Trials of a nanobody against a bacterial winged helix protein

The target, a winged helix DNA-binding domain-containing protein: MPDLDKIIHERARLLILTHLASNEDTEVSFNDIQNKLDFSSGNLSVQLRKLADANYLKIHKTYKDNKPYTTVMITASGAAALKAYLEEMEQIIKSLKK

The starting nanobody, numbered sequentially rather than by an antibody scheme: QVQLVESGGGLVQAGGSLRLSCAASGFALSTVPAHWYRQAPGKEREWVAAISRSGRVAHYADSVKGRFTISRDNAKNTVYLQMNSLKPEDTAVYYCNVALEEEDDNYAAYWGQGTQVTVSS

In silico complex, binder last:
């Protein structure tokens, strides 16, 4: 039976993690995620916090040019969980093609 | 209430093997994926391995691939880490880790107290 990670099996969180995973070893700014994934700042903030609380990403709050600047980066556990999620989704797809 | 307890650590010579256990209580381990982490003195905690809820999918850090095997026994509410061909570099405190839903769509990470593994040359 498919074994889908409930934390990742949510539209916003899946999109956030896949975006972060495609930017290997790079911190991604809050604004970049918001603009590329078309999220409201409030919804993005909530979803990032949920992922961080699960230890799937880390949030870094700092200052750039005297303005608040937030970046995020996927953790190793987040990357491994995403890989496992995608492998389980692949099994679902294969079962439907039979 | 929620508790993770690691055991099975100890002193072993390089090339040896150990099997770690992580016993869970206060929740069903079958409902979540599980992870092993380790922390050497003076270093940050690093991820070692992950196993899916069913145990069908496992992933490993490059430094341990081919030597370590993560497994689970959901009937015993326990996750294992079989460590073979141990190296002095594997010396660390080993932790198991899960993320649990606390309330509707909110999560928290939980950690055990850790078990010490020491690999002598």
């Amino acid at each position: 039976m498919p074994d889908l990670d409930k934390i990742i099996h949510e539209r916003a969180r899946l999109l956030i993690l896949t975006h972060l995973a495609s930017n290997e070893d790079t911190e991604v700014s809050f604004n970049d995620i918001q603009n590329k994934l078309d999220f409201s700042s409030g919804n993005l903030s909530v979803q990032l916090r949920k992922l961080a609380d699960a230890n799937y990403l880390k949030i870094h709050k700092t200052y750039k040019d005297n303005k608040p600047y937030t970046t995020v980066m996927i953790t190793a556990s987040g990357a491994a969980a995403l890989k496992a999620y995608l492998e389980e989704m692949e099994q679902i797809i294969k079962s439907l093609k039979k | 209430q929620v508790q993770l307890v690691e055991s099975g650590g100890g002193l072993v010579q390089a090339g040896g093997s150990l099997r770690l256990s992580c016993a869970a209580s206060g929740f069903a381990l079958s409902t979540v994926p599980a992870h092993w982490y380790r922390q050497a003195p003076g270093k940050e905690r690093e991820w070692v391995a992950a196993i899916s809820r069913s145990g069908r999918v496992a992933h490993y850090a490059d430094s341990v691939k081919g030597r370590f095997t993560i497994s689970r026994d959901n009937a015993k509410n326990t996750v294992y880490l079989q460590m073979n061909s141990l190296k002095p570099e594997d010396t660390a405190v080993y932790y198991c880790n899960v993320a649990l839903e606390e309330e509707d769509d909110n999560y928290a990470a939980y950690w055990g107290q850790g078990t010490q593994v020491t690999v002598s040359s």

All structures and binding changes here are computed predictions, not measurements.

Trial 1 makes the replacement P33Y in the nanobody's CDR1, where proline only grazes target D5 and Y56. Good idea or bad idea?

Prediction: neither, really. Binding holds steady, and the starting design remains the baseline. Tyrosine rests against target D5 and A84, but nanobody W47 loses contact with target S77. The ring seems to fit without adding much.

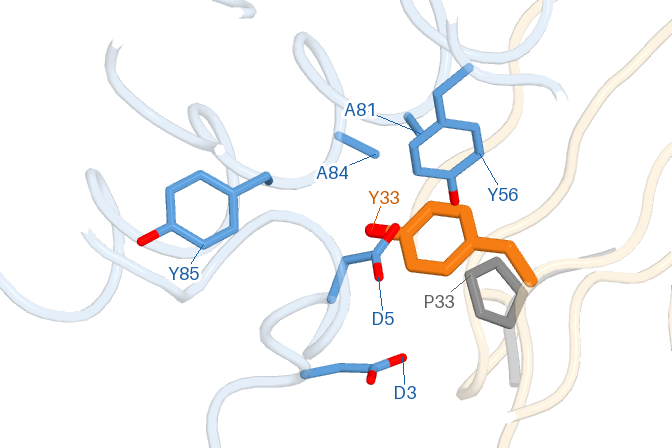
P33Y near target D5, Y56 and A84, with the old side chain gray, the new one orange and target residues blue. Only one of the repeated predictions is pictured each time, with dashes for its possible hydrogen bonds; the discussion ignores those that don't recur across predictions.

Trial 2 tries A108K in CDR3, where alanine lightly brushes target D53. Is this a downgrade from the baseline?

Prediction: no, an upgrade, and A108K joins the baseline. Lysine also just brushes D53, and nanobody W47 loses contact with target S77, so the contacts do not explain the gain. A positive charge near the acidic D53 may help, though no salt bridge appears.

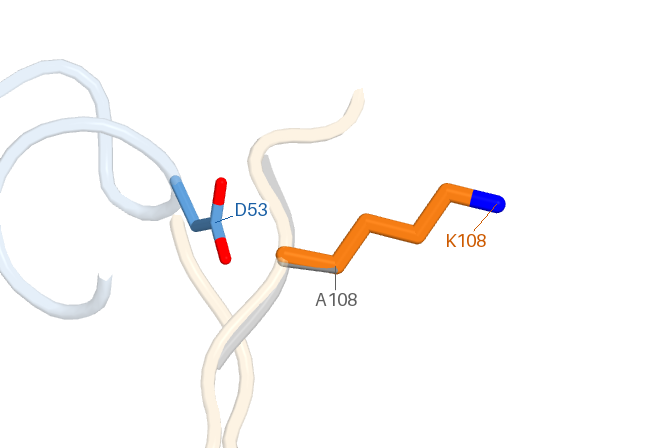
A108K beside target D53.

Trial 3 brings V57N to CDR2, where valine lies against target A84. Could it weaken the interaction?

Prediction: unlikely; binding should stay similar, and valine stays. Asparagine keeps the A84 contact and hydrogen bonds to target E88. That bond may only repay the cost of drawing water away from two polar groups.

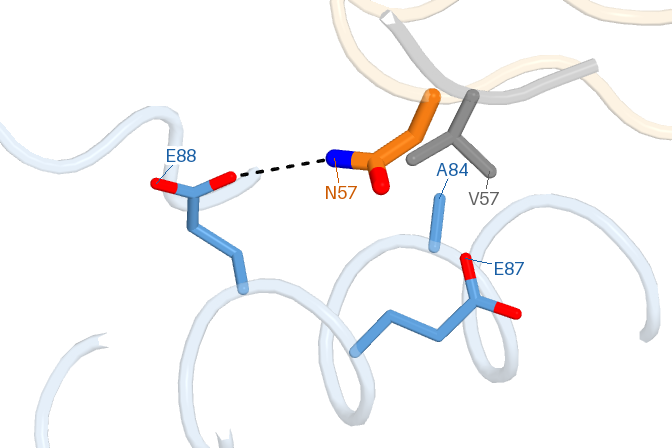
V57N with target A84, E87 and E88.

Trial 4 makes the replacement D105S in CDR3. The aspartate forms salt bridges with target R13 and K50, plus a backbone hydrogen bond to K50. Good idea or bad idea?

Prediction: bad idea; binding drops sharply, so aspartate stays. The variant cannot be placed on the target with confidence, leaving no new contacts to read. Short, neutral serine cannot pair with two positive side chains, which suggests that the negative charge anchors this loop.

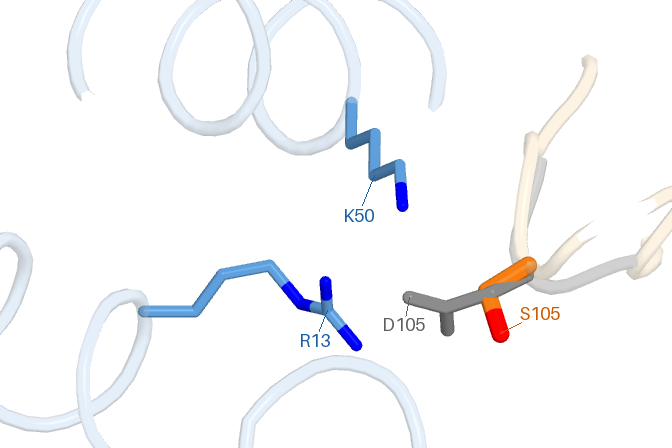
D105S with target R13 and K50.

Trial 5 tests Y107R in CDR3, where tyrosine packs against target I7 and A54. Should we count it as a downgrade?

Prediction: yes, a large one, and tyrosine stays. No reliable bound arrangement emerges. A flat aromatic ring suits these two nonpolar residues, whereas arginine probably covers them poorly and brings positive charge toward target K6, R13 and K50.

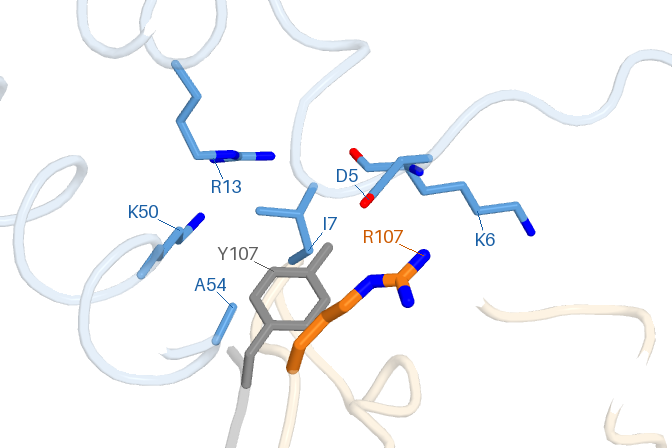
Y107R among target K6, I7, R13, K50 and A54.

Trial 6 puts H35L into CDR1, where histidine sits against target S77. Could this loosen the interaction?

Prediction: yes, it likely weakens it, so the baseline keeps histidine. Leucine touches S77 too, and the contacts alone give no reason for the drop. A flat, polar ring may be a better neighbor for the serine hydroxyl than a branched hydrocarbon.

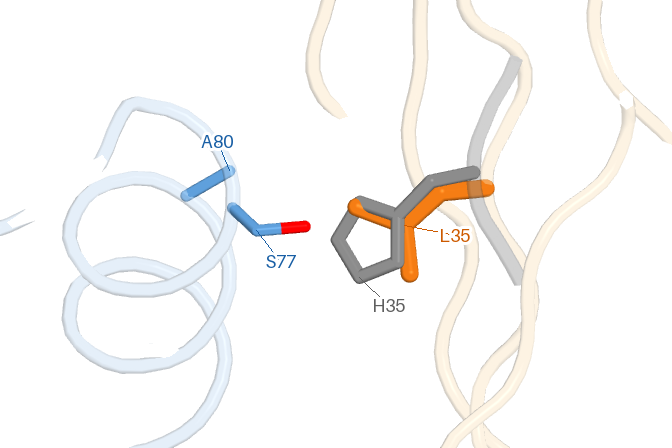
H35L beside target S77 and A80.

Trial 7 tries N106Y in CDR3, where asparagine has only a glancing contact with target K50. Good move or bad move?

Prediction: neither. Binding holds level, and the baseline is unchanged. Tyrosine finds no lasting partner on the target. In the nanobody framework, W47 regains target S77 while Y37 loses its hydrogen bond to target N55. Position 106 probably faces mostly solvent.

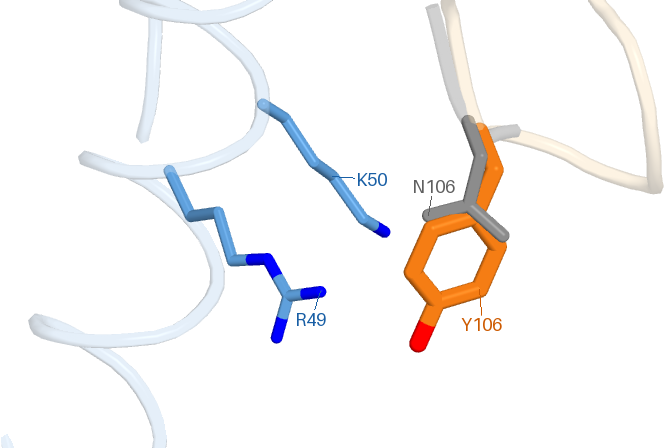
N106Y near target R49 and K50.

Trial 8 replaces the same asparagine, at the edge of target K50, with glutamate. Is N106E a step down from the baseline?

Prediction: no, essentially a lateral move, and it is not carried forward. Glutamate forms a salt bridge with target R49 but also comes close to the negative target D53. Attraction and repulsion may cancel, or both may count for little at an exposed site.

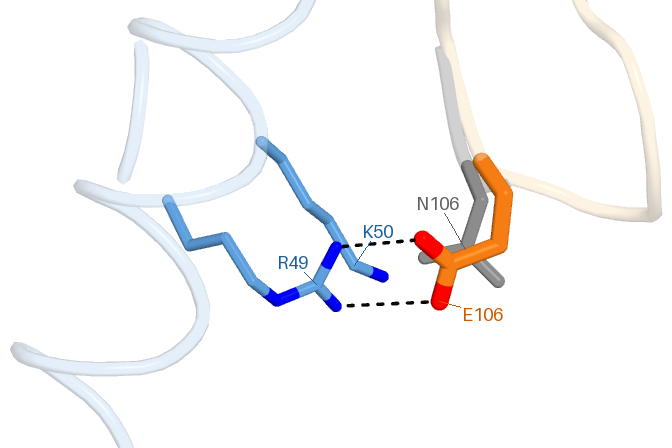
N106E near target R49 and K50.

Trial 9 makes the replacement V57F, at the CDR2 valine that contacts target A84. Could it weaken the interaction?

Prediction: unlikely; it should strengthen it, and V57F enters the baseline alongside A108K. Phenylalanine lies across target E87, E88 and Q91. These polar residues have hydrocarbon stems, and a broad ring plausibly covers helix surface that valine and asparagine cannot reach.

The surrounding contacts shift as well. Nanobody S52 gains a hydrogen bond to target E88, while nanobody P33 and W47 settle against target D5 and S77, respectively. Target D3 loses its salt bridge with nanobody R53 and its hydrogen bonds with nanobody S54.

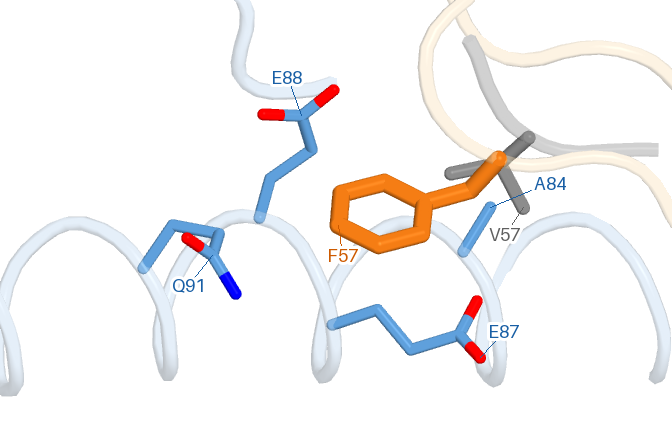
V57F with target A84, E87, E88 and Q91.

Trial 10 tests S52T in CDR2, where serine now hydrogen bonds to target E88. Good idea or bad idea?

Prediction: neither, really. Binding is about the same, and serine stays. Threonine only skims target A84 and E88. Nanobody H59 gains contact with target A80, while nanobody P33 and Y37 lose contacts. The serine's hydrogen bond appears dispensable on its own.

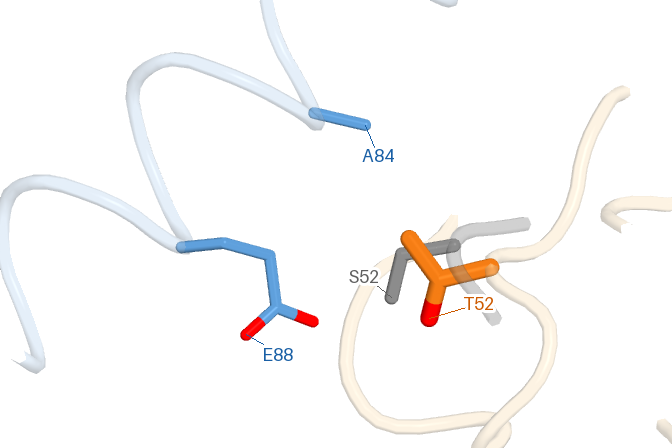
S52T near target A84 and E88.

Trial 11 tries R53S in CDR2. The arginine leans on target D3 and hydrogen bonds to the backbone of target L4. Is the variant a downgrade?

Prediction: no, a sideways step, and the baseline keeps arginine. Serine makes its own hydrogen bond to D3. This loop near the start of the target chain seems to accept either a long or a short polar partner.

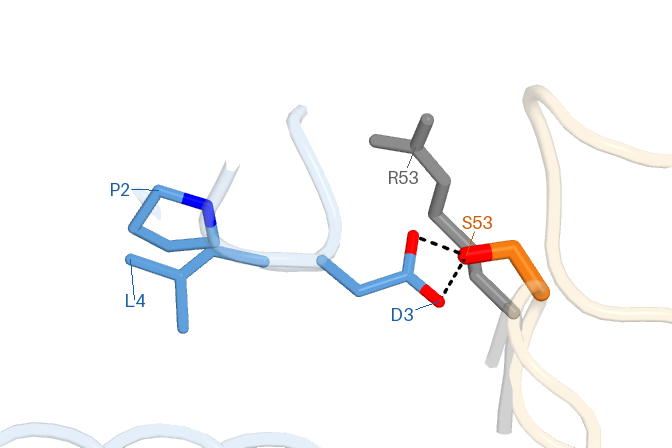
R53S beside target P2, D3 and L4.

Trial 12 brings S54T to CDR2, where serine touches target D3 and hydrogen bonds to target E88. Could it weaken the interaction?

Prediction: yes, it likely does, so serine stays. Threonine holds no stable target contact, and nanobody S52 loses its bond to E88 as well. Nanobody P33 and W47 also shed contacts, though nanobody R53 regains its D3 salt bridge. The added methyl group may crowd this turn and pull both hydroxyls away from E88.

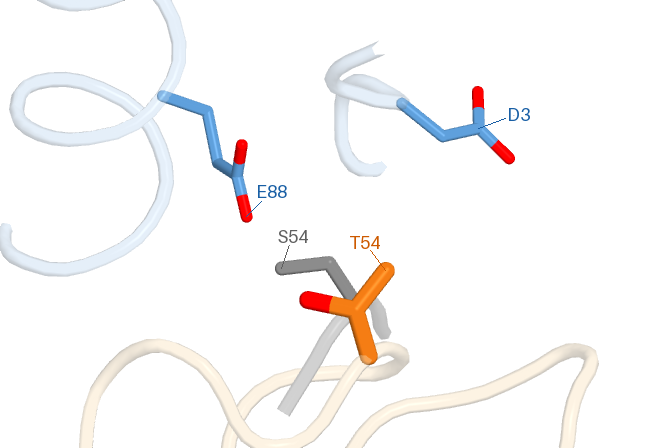
S54T with target D3 and E88.

Trial 13 makes the replacement F57H, at the CDR2 ring that covers target E87, E88 and Q91. Good idea or bad idea?

Prediction: neither. Binding holds steady, and phenylalanine stays. Histidine packs against target A84, E87 and E88 and hydrogen bonds to both glutamates, while nanobody S52 and S54 gain bonds to target D3. Since histidine matches phenylalanine and asparagine only matches valine, a flat ring seems to matter more here than polarity.

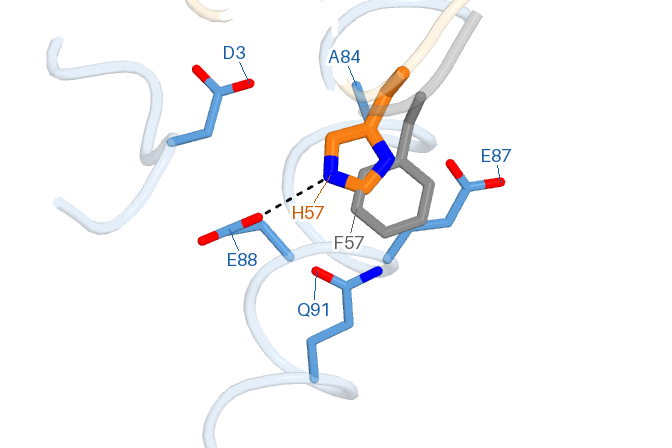
F57H with target A84, E87, E88 and Q91.

Trial 14 tests A99L in CDR3, where alanine rests on target A54. Should this be considered a downgrade?

Prediction: yes, a downgrade, and the baseline keeps alanine. Leucine reaches target I7, A54 and Y56, but nanobody P33 and H35 lose their packing and nanobody Y37 loses its bond to target N55. Leucine's branched shape may fit awkwardly, so touching more residues need not mean fitting better.

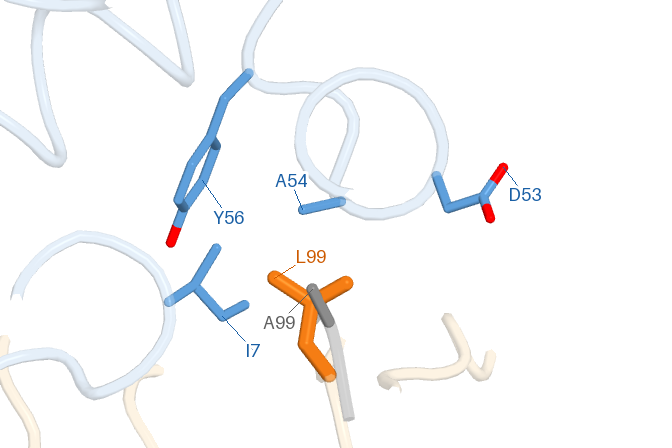
A99L among target I7, D53, A54 and Y56.

Trial 15 tries R56S in CDR2, where arginine lightly touches target E88 and Q91. Could it weaken the interaction?

Prediction: yes, binding likely falls, and arginine stays. Serine only grazes E88. Nanobody R53 and S54 gain bonds to target D3, while nanobody S52 loses its bond to E88 and nanobody P33 and W47 lose contacts. Arginine's reach and positive charge may help hold CDR2 by this acidic stretch of helix.

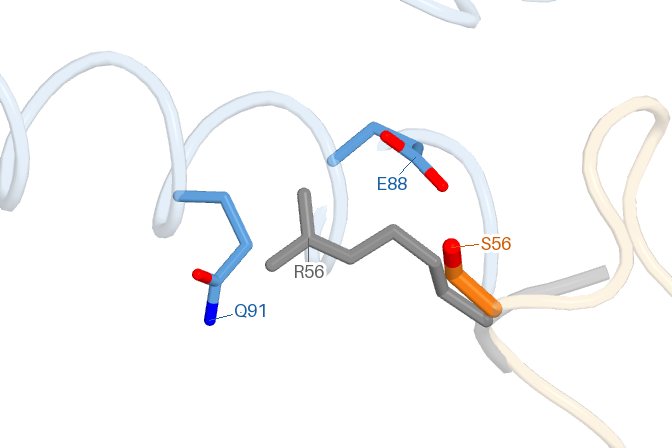
R56S near target E88 and Q91.

Trial 16 puts A99H into CDR3, replacing the alanine that sits on target A54. Good idea or bad idea?

Prediction: good idea; affinity rises, and A99H joins the baseline. Histidine packs against target I7 and A54 and hydrogen bonds to the A54 backbone. Elsewhere, nanobody S52, F57 and H59 gain packing on target E88, A84 and A80, respectively, while nanobody H35 and Y37 lose packing on target S77 and nanobody E101 loses a salt bridge to target K6. The contrast with leucine suggests that this site rewards a flat side chain that can also bond to the backbone.

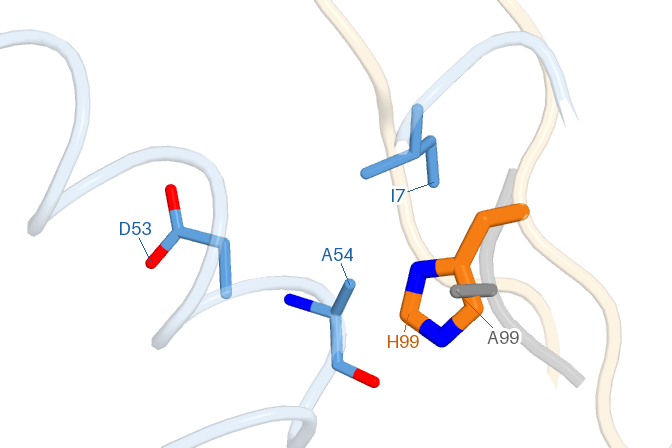
A99H among target I7, D53 and A54.

Trial 17 repeats R56S on the updated baseline, where this CDR2 arginine packs against target Q91. Is it a downgrade in this setting?

Prediction: yes, and arginine is retained. Serine makes only faint contact with target E88, and neighboring nanobody F57 loses touch with target A84. The same result in two settings supports the inference that the long, positive side chain steadies this edge of the interface.

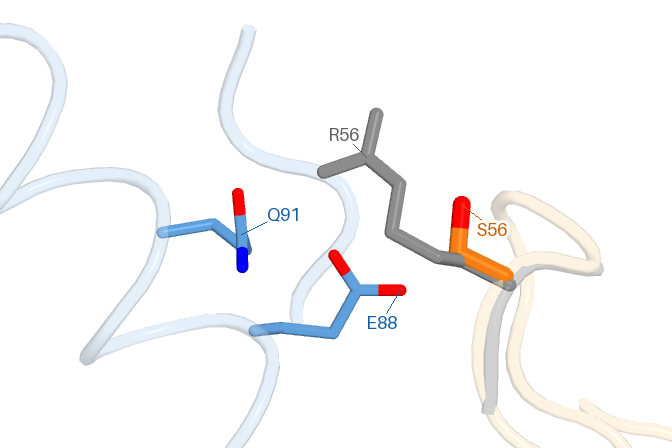
R56S on the updated baseline, with target E88 and Q91.

Trial 18 tests N106I in CDR3, where asparagine still just brushes target K50. Could it weaken the interaction?

Prediction: unlikely; binding should stay similar, and asparagine stays. Isoleucine brushes K50 just as lightly. With aromatic, acidic and aliphatic replacements all making little difference, this side chain appears peripheral.

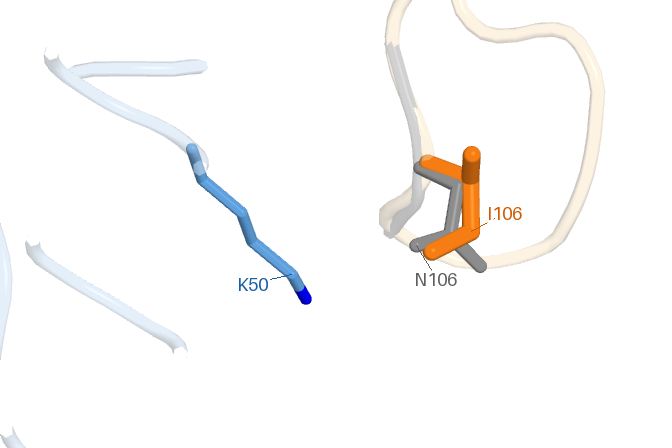
N106I beside target K50.

The best design overall carries A108K, V57F and A99H. It has a confidently modelled interface and is predicted to bind far better than the starting nanobody.

Its sequence: QVQLVESGGGLVQAGGSLRLSCAASGFALSTVPAHWYRQAPGKEREWVAAISRSGRFAHYADSVKGRFTISRDNAKNTVYLQMNSLKPEDTAVYYCNVHLEEEDDNYKAYWGQGTQVTVSS

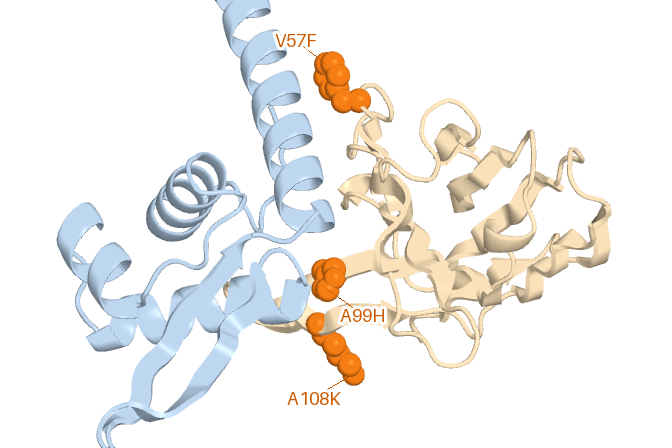
The final complex, with the target pale blue, the nanobody pale orange and the side chains that differ from the start as orange spheres.

What does this target want from a binder? Above all, the predictions favor two CDR3 anchors: an acidic side chain at 105 for target R13 and K50, and an aromatic ring at 107 against target I7. They also favor histidine at 99, which combines packing with a bond to the target A54 backbone, and lysine at 108, for less certain reasons.

Along the target helix from A84 to Q91, the predictions favor a ring at nanobody position 57, either phenylalanine or histidine, supported by arginine at 56 and a small serine at 54. Nanobody Y37, W47 and H59 complete the modelled interface, at target N55 and from A76 to E87, but their importance is untested.

Nanobody positions 33, 52, 53 and 106 tolerate the replacements tried. The changes predicted to hurt most are serine at 105 and arginine at 107. The predictions also advise against leucine at 35 or 99, threonine at 54 and serine at 56.